The target is a GntR family transcriptional regulator from Geodermatophilus obscurus.

Target sequence: MWQVVTTFRPHTMQVAVLQELRRRIHDGELRPGTVIRVDAVAGALGVSRMPVREARMILEGEGLVTHRPHVGFTVPSLTAEELEEIYFIRALLEDEALRRALENTTDADRAAAREACRAAEEALHHGQVNAFSDNGRRFHEALLVPCHMPRLLRQLAGAQLGTCPPTDTPTGRP

Starting minibinder sequence: MDDDDDDKKKEFFNKILRFFRELYALILDKLDEAFEVLEDIRSGDDEDAEKKYEELFEELKNEFEEILRQEREKGVYIF

Backbone model:
């Protein structure tokens, strides 16, 4: 006999674990190079290991976690060369998306871009860095969504080409 | 002592964010101008409209690429 109702419940815990791990990676609590240990995460979050393994698999598909032989699953770190390559690829894709988007942009798309810009200004006044970044992303999306290339947009949104987790580079320019 | 260092970091970061906000405004201005030129192309009102459009697209493209370059240089993921 199948336990279909019980199976529904476990995926909800997976979503909660996934969201918390994404937050910790985004906020820098899980730094680049950190090993994601299923037992440690399960213990810290008070959950069993299965939803943690499932969340890790999803994070790996998203590029927020990578497998390193003989080390385990880690939050990836990017070299300066890899970051340069990511931005080179982004520029190529975004230039083409922008050209196509301009032909299809509606009044609603322009209004969404203006609203994102206004919301970013409000976030700046309150010193809310995360809100500023969210609205910068919304501004970017409003300008490019009318390209009508959902596979391209998904690539740009992924961690490899889009909103990457913050790198902790204190030696960067002030 | 540590508070002074934190305050200086916050001020510098806010200047970076304000710089990005100014780039958004430039992009919006160019976007509005591009729409006006596209209307001229569709209506046939201006024989030079296609040339104007290509020039505006290149300017808009340059502003997009400037945001990406500044994100990379400053280590800030905003766009």

Every structure and every effect on binding described here is a computational prediction, not a measurement.

The first variant, F64Y+E73Y, is predicted to be deleterious. In the binder's second helix, F64 rests against the target's L98, L143 and L144. Tyrosine adds hydrogen bonds to target E94 and H140 but gives up L144, while binder position 73 makes no lasting contact with either side chain. The new bonds may not repay the cost of burying a hydroxyl in a largely greasy site. The starting design remains the parent, the best design so far and the base for the next variant.

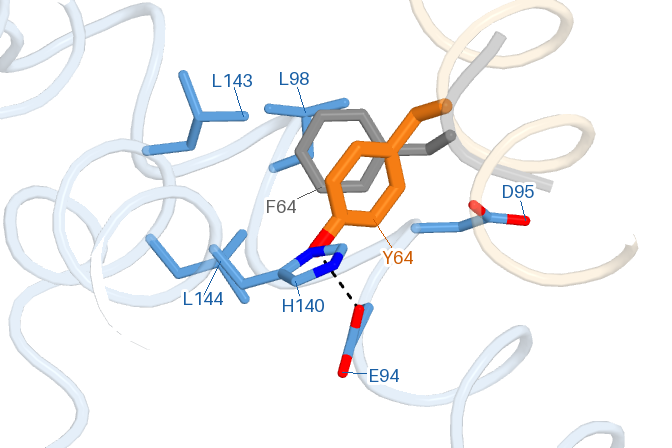
F64Y beside target E94, L98, H140 and L144, with the old side chain in gray, the new one in orange and target residues in blue. Dashes in these pictures mark polar contacts in a single prediction; some don't hold up in repeat predictions, and the text doesn't count them.

L17F+L60H ranks far lower than the parent. Binder L17, in the first helix, lies against target L124 and F132, and binder L60, in the second, against L98 and L102. The variant cannot be placed on the target with confidence, so there are no new contacts to read. Either a bulkier ring or a polar histidine could upset these nonpolar patches.

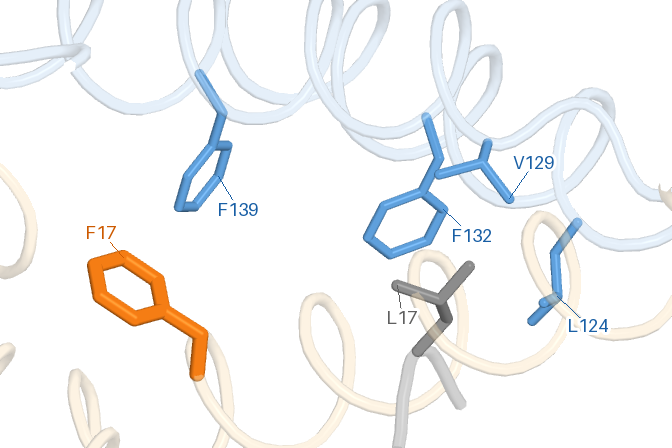
L17F overlaid on the parent's pose, near target L124, V129 and F132.

L28Y+E71A is also expected to hurt badly. The parent's L28 nestles among target A113, R114, C117 and F139, while its E71 hydrogen-bonds to Y87 and forms a salt bridge with R90. No reliable binding mode emerges for the variant. Tyrosine may crowd the leucine's site, and alanine cannot make either polar interaction.

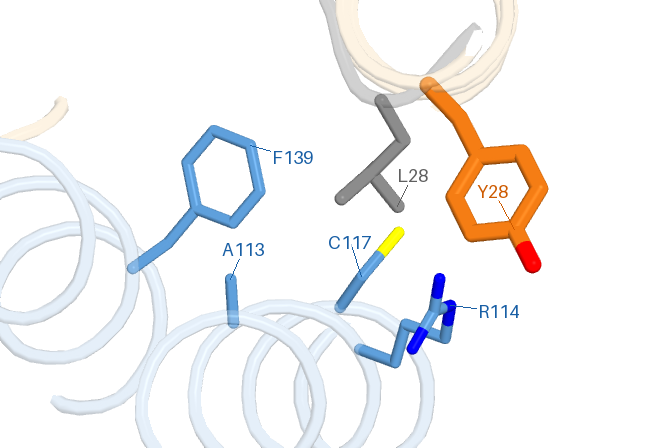
L28Y superimposed on the parent's pose, among target A113, R114, C117 and F139.

R21L+L31M is computed to be favorable. In the first helix, binder R21 forms a salt bridge with target E121 and a hydrogen bond to the C117 backbone. Leucine gives up both and sits against A120, E121, L124 and F132. Further along, binder L31 only grazes the target, whereas methionine reaches L102 and L143. Better nonpolar packing plausibly outweighs the lost polar bonds, though the credit cannot be divided between the changes. This variant becomes the parent.

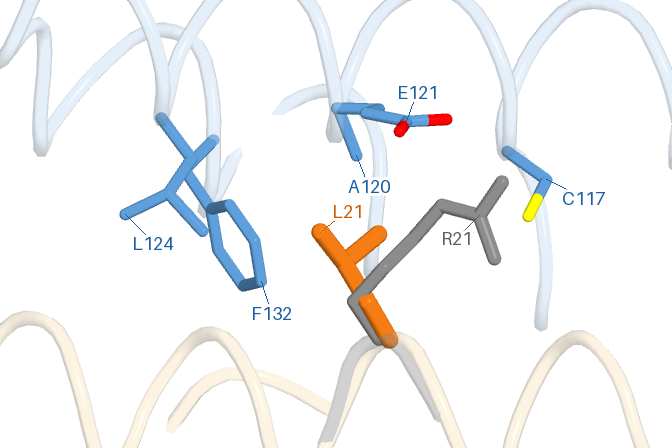
R21L with target C117, A120, E121, L124 and F132.

With L21A+R42W+L68M+R72K, the design ranks much lower and has no dependable pose. Alanine removes most of the binder side chain that has just settled against target L124 and F132. The other changes disturb binder R42, which skims target E103, and binder L68 and R72, which both touch Y87. A cavity at position 21 is a reasonable suspect, but any of the four could contribute.

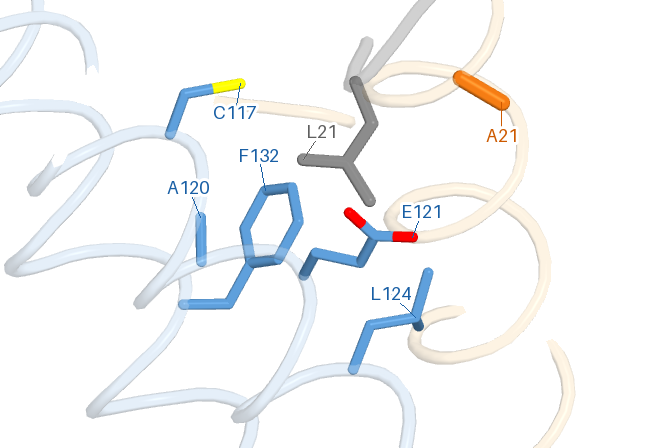
L21A laid over the parent's pose, facing target A120, E121, L124 and F132.

The prediction for L28F+F57V is strongly deleterious. It puts a ring into the binder's leucine site beside target A113 and C117, and removes the ring with which binder F57 covers L98, R99 and L102. The resulting complex is too uncertain to interpret. Overfilling one site and underfilling the other are both possible, since hydrophobic side chains need to match in shape as well as chemistry.

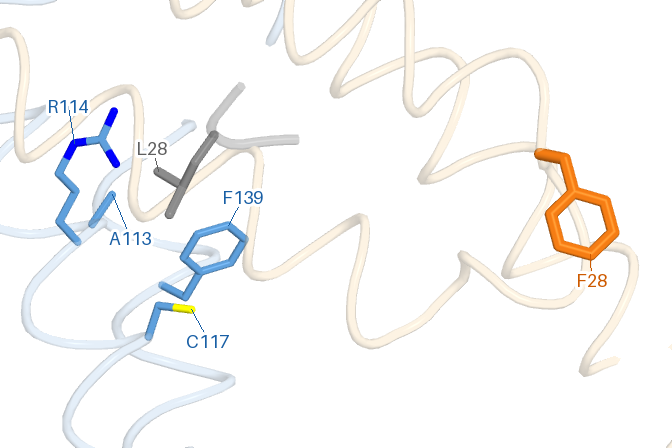
L28F placed on the parent's pose, with target A113, R114, C117 and F139.

K61F+L68F is computed to be highly unfavorable. In the parent's second helix, K61 lies against target D95, and L68 against Y87, R90, A91 and E94. Again the variant finds no convincing placement. This stretch of the target is rich in charge and may be a poor home for additional phenyl rings.

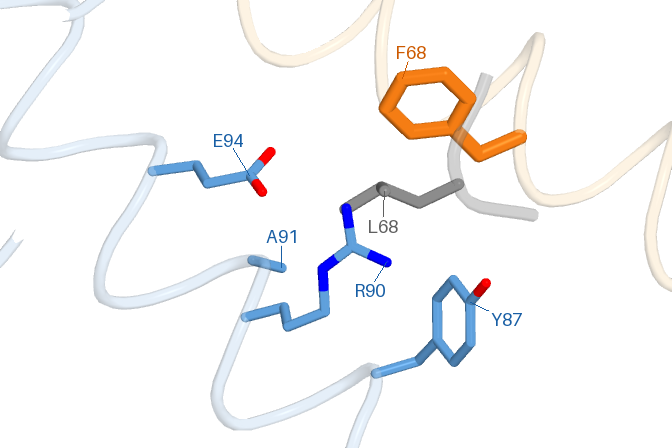
L68F overlaid on the parent's pose, next to target Y87, R90, A91 and E94.

F13I+K74H is expected to help. Binder F13 touches target V129 and P170, while the smaller isoleucine only brushes V129. Binder position 74 has no persistent target contact before or after. Nearby, binder L17 gains V129, and binder F20 and Y24 both gain F132. The first helix may seat better without the ring, although the contacts at the changed positions do not explain the gain. Both changes carry forward into the new parent.

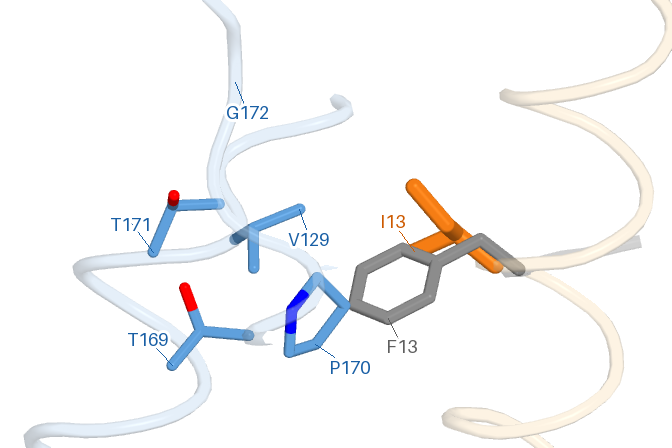
F13I near target V129 and P170.

K9F+Y24H ranks lower. Binder Y24 spans target F132, G136 and F139, but histidine keeps only F139. Near the start of the same helix, binder K9 is free of the target, and phenylalanine there scarcely reaches T171. The likelier cause is the smaller, more polar ring at position 24, which covers less of the target's aromatic surface.

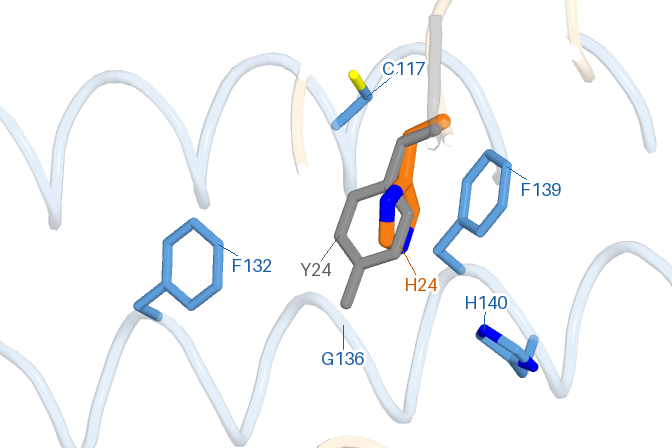
Y24H with target F132, G136 and F139.

N14W+R18I is predicted to be neutral, so the parent stays. Both binder positions touch target L124 before the changes, and both still do afterward. The more hydrophobic side chains find no new partners, which suggests that these positions sit on the rim of the interface, where extra grease buys little.

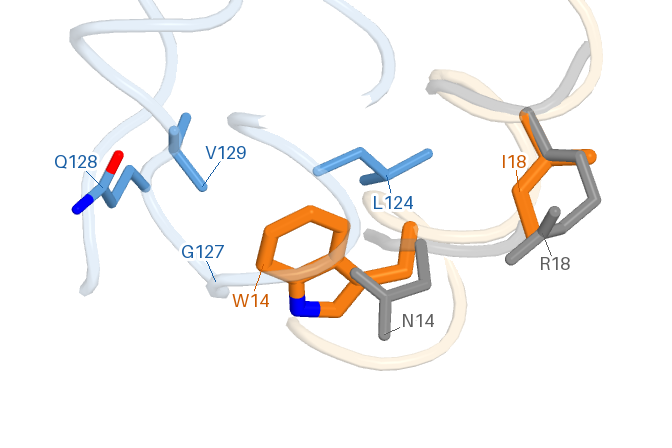
N14W and R18I around target L124 and V129.

R42N+F64Y+E71L+I78M is expected to hurt considerably. Binder Y64 again trades target L144 for hydrogen bonds to E94 and H140. Asparagine at 42 loses the arginine's bond to the target's E103 backbone, and leucine at 71 still touches Y87 but forfeits the hydrogen bond and the R90 salt bridge. In the binder's tail, methionine at 78 leaves the isoleucine's place on F132 and S133. These losses probably add up, and no single change can be blamed.

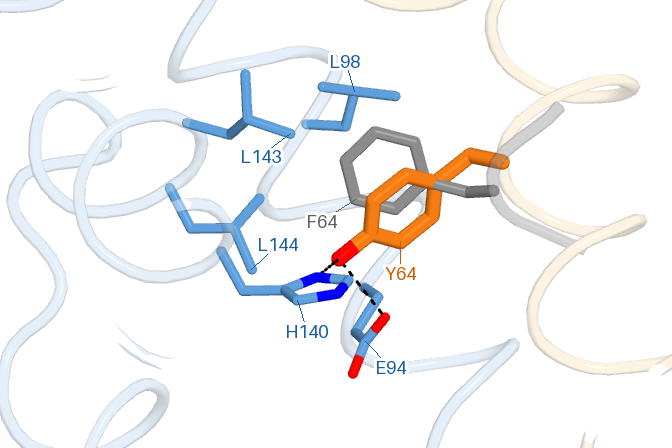
F64Y among target E94, L98, H140, L143 and L144.

Although chemically conservative, L21I+L60V is computed to be unfavorable. Binder I21 meets the same target residues as leucine does: A120, E121 and F132. Valine at 60 touches L98 in place of L102, and other contacts shift in both directions without offering a clear explanation. Both new side chains branch at the beta carbon, which generally suits a helix less well than leucine and could contribute.

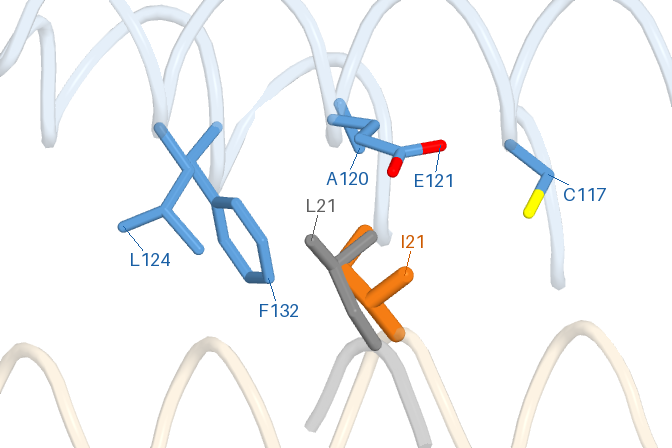
L21I against target A120, E121 and F132.

The prediction for E54S+E71Y is deleterious. Serine drops the salt bridge between binder E54 and target R99. Tyrosine at 71 leans on Y87, C164 and P165, but lacks the glutamate's hydrogen bond to Y87 and salt bridge to R90. The added packing apparently does not make up for removing acidic partners from the target's arginines.

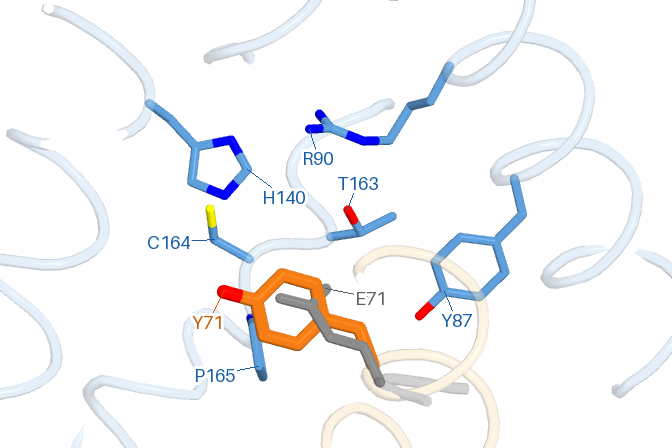
E71Y beside target Y87, R90, C164 and P165.

L38K+E71D ranks level with the parent and is not kept. Binder L38 hardly meets the target, whereas lysine hydrogen-bonds to the backbone of L102 and E103. The shorter acid at binder position 71 retains the hydrogen bond to target Y87 but no longer bridges to R90. Gain and loss may cancel, or the Y87 bond may be the more valuable part of the glutamate's role.

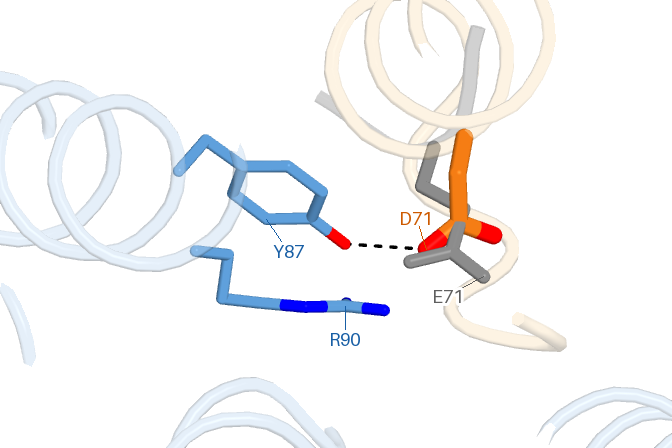
E71D with target Y87 and R90.

E71G+R72E is expected to hurt. Glycine removes the steady contacts of binder position 71, and glutamate at 72 keeps target Y87 but loses the arginine's contact with L83. The backbone of binder F79 also loses a hydrogen bond to target R90. Glycine tends to loosen helices, so the end of the second helix may be both less anchored and less stable.

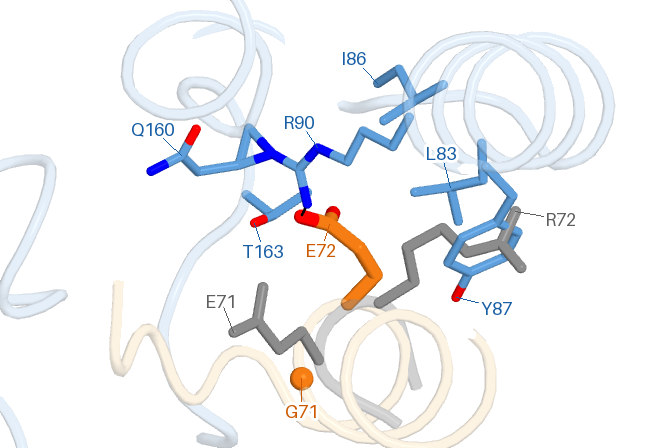
R72E and E71G near target L83, Y87 and R90, with the old binder laid onto the new pose.

L28F+Y77R ranks lower than the parent. This time phenylalanine at binder position 28 can be seen in a complex: it keeps target A113 and R114 but loses C117 and F139, and neighboring binder D32 loses its salt bridge to R114. In the tail, arginine at 77 leaves target Y87, contacts H26, T163 and C164, and hydrogen-bonds to the H26 backbone. A ring that fits the leucine's site poorly would agree with both earlier aromatic variants at 28, though none tests it alone.

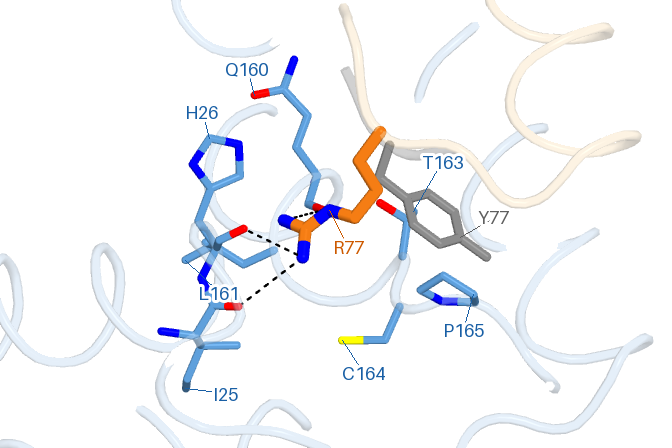
Y77R near target H26, T163 and C164.

N14L+E65P is predicted to be severely deleterious. Leucine at binder position 14 keeps target L124 and adds G127. Proline removes the like-charge encounter between binder E65 and target D95, so the contacts at these positions give no reason for the drop. The probable culprit is the backbone: proline cannot donate a helical hydrogen bond, and here it sits inside the second helix, right after F64.

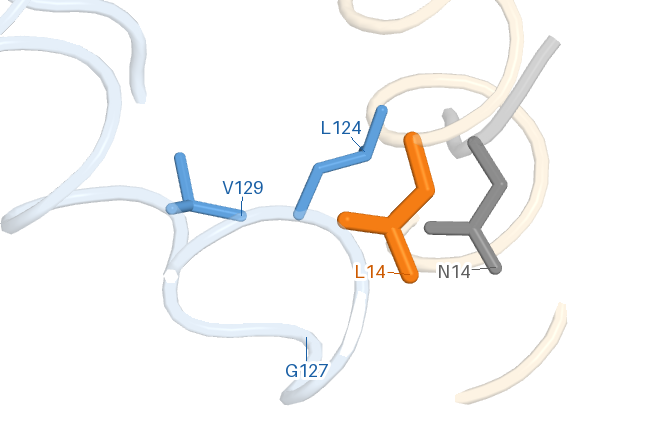
N14L next to target L124, G127 and V129.

D4L+A25K+L68R+Y77E is predicted to be beneficial. Binder position 4 stays clear of the target, but lysine at 25 forms a salt bridge with target E121 that alanine could not. Arginine at 68 preserves the leucine's packing on Y87, R90 and A91 while adding salt bridges to E94 and D95. In the tail, glutamate at 77 leaves Y87, pairs with target R31, hydrogen-bonds to T163 and makes a backbone hydrogen bond with C164. The binder's E54 bridge to R99 disappears, as does the clash of charges between its E65 and target D95. Better charge matching is the likely explanation, with no change isolated, and all four are kept.

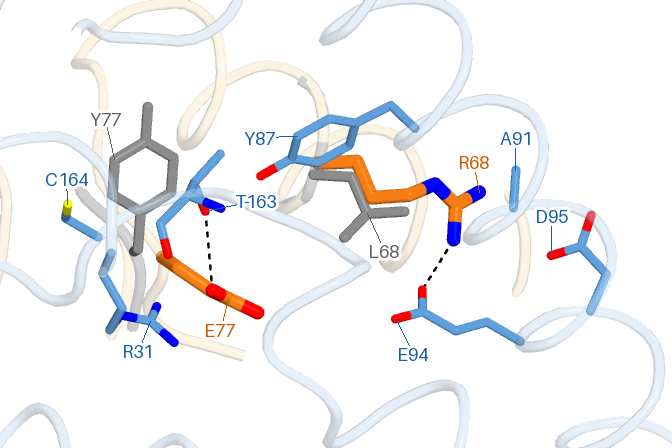
Y77E and L68R with target R31, E94, D95, T163 and C164.

That variant is the best design overall. It carries D4L+F13I+R21L+A25K+L31M+L68R+K74H+Y77E, ranks far higher than the start and has a confidently predicted interface.

Final sequence: MDDLDDDKKKEFINKILRFFLELYKLILDKMDEAFEVLEDIRSGDDEDAEKKYEELFEELKNEFEEIRRQEREHGVEIF

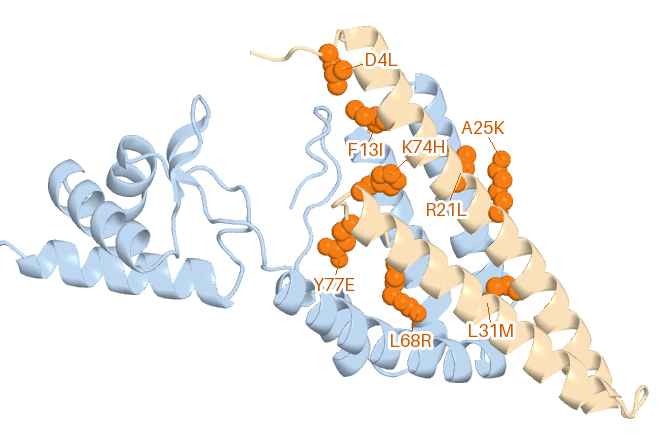
The final complex, with the target in pale blue, the binder in pale orange and side chains that differ from the start as orange spheres.

For this target, the predictions favor a closely fitted hydrophobic core. On the binder's first helix, L17, F20, L21 and Y24 gather around target F132, while L28 and M31 continue the strip across C117, F139, L102 and L143. On the second, F57, L60 and F64 cover the patch formed by L98, L102, L143 and L144. The tail adds I78 on F132 and F79 on F139 and H140. Leucine looks best suited to binder positions 17, 21, 28 and 60, tyrosine to 24, and phenylalanine to 57 and 64.

Around that core, the predictions favor complementary charges: binder K25 for target E121, D32 for R110 and R114, R68 for E94 and D95, E77 for R31, and an acid at 71 that can hydrogen-bond to Y87. They disfavor variants with rings at binder positions 17 or 28, smaller side chains at 21, 24 or 57, a hydroxyl at 64, no acid at 71, or proline within the second helix. Because the changes were always made in groups, these preferences are inferences from the pattern as a whole.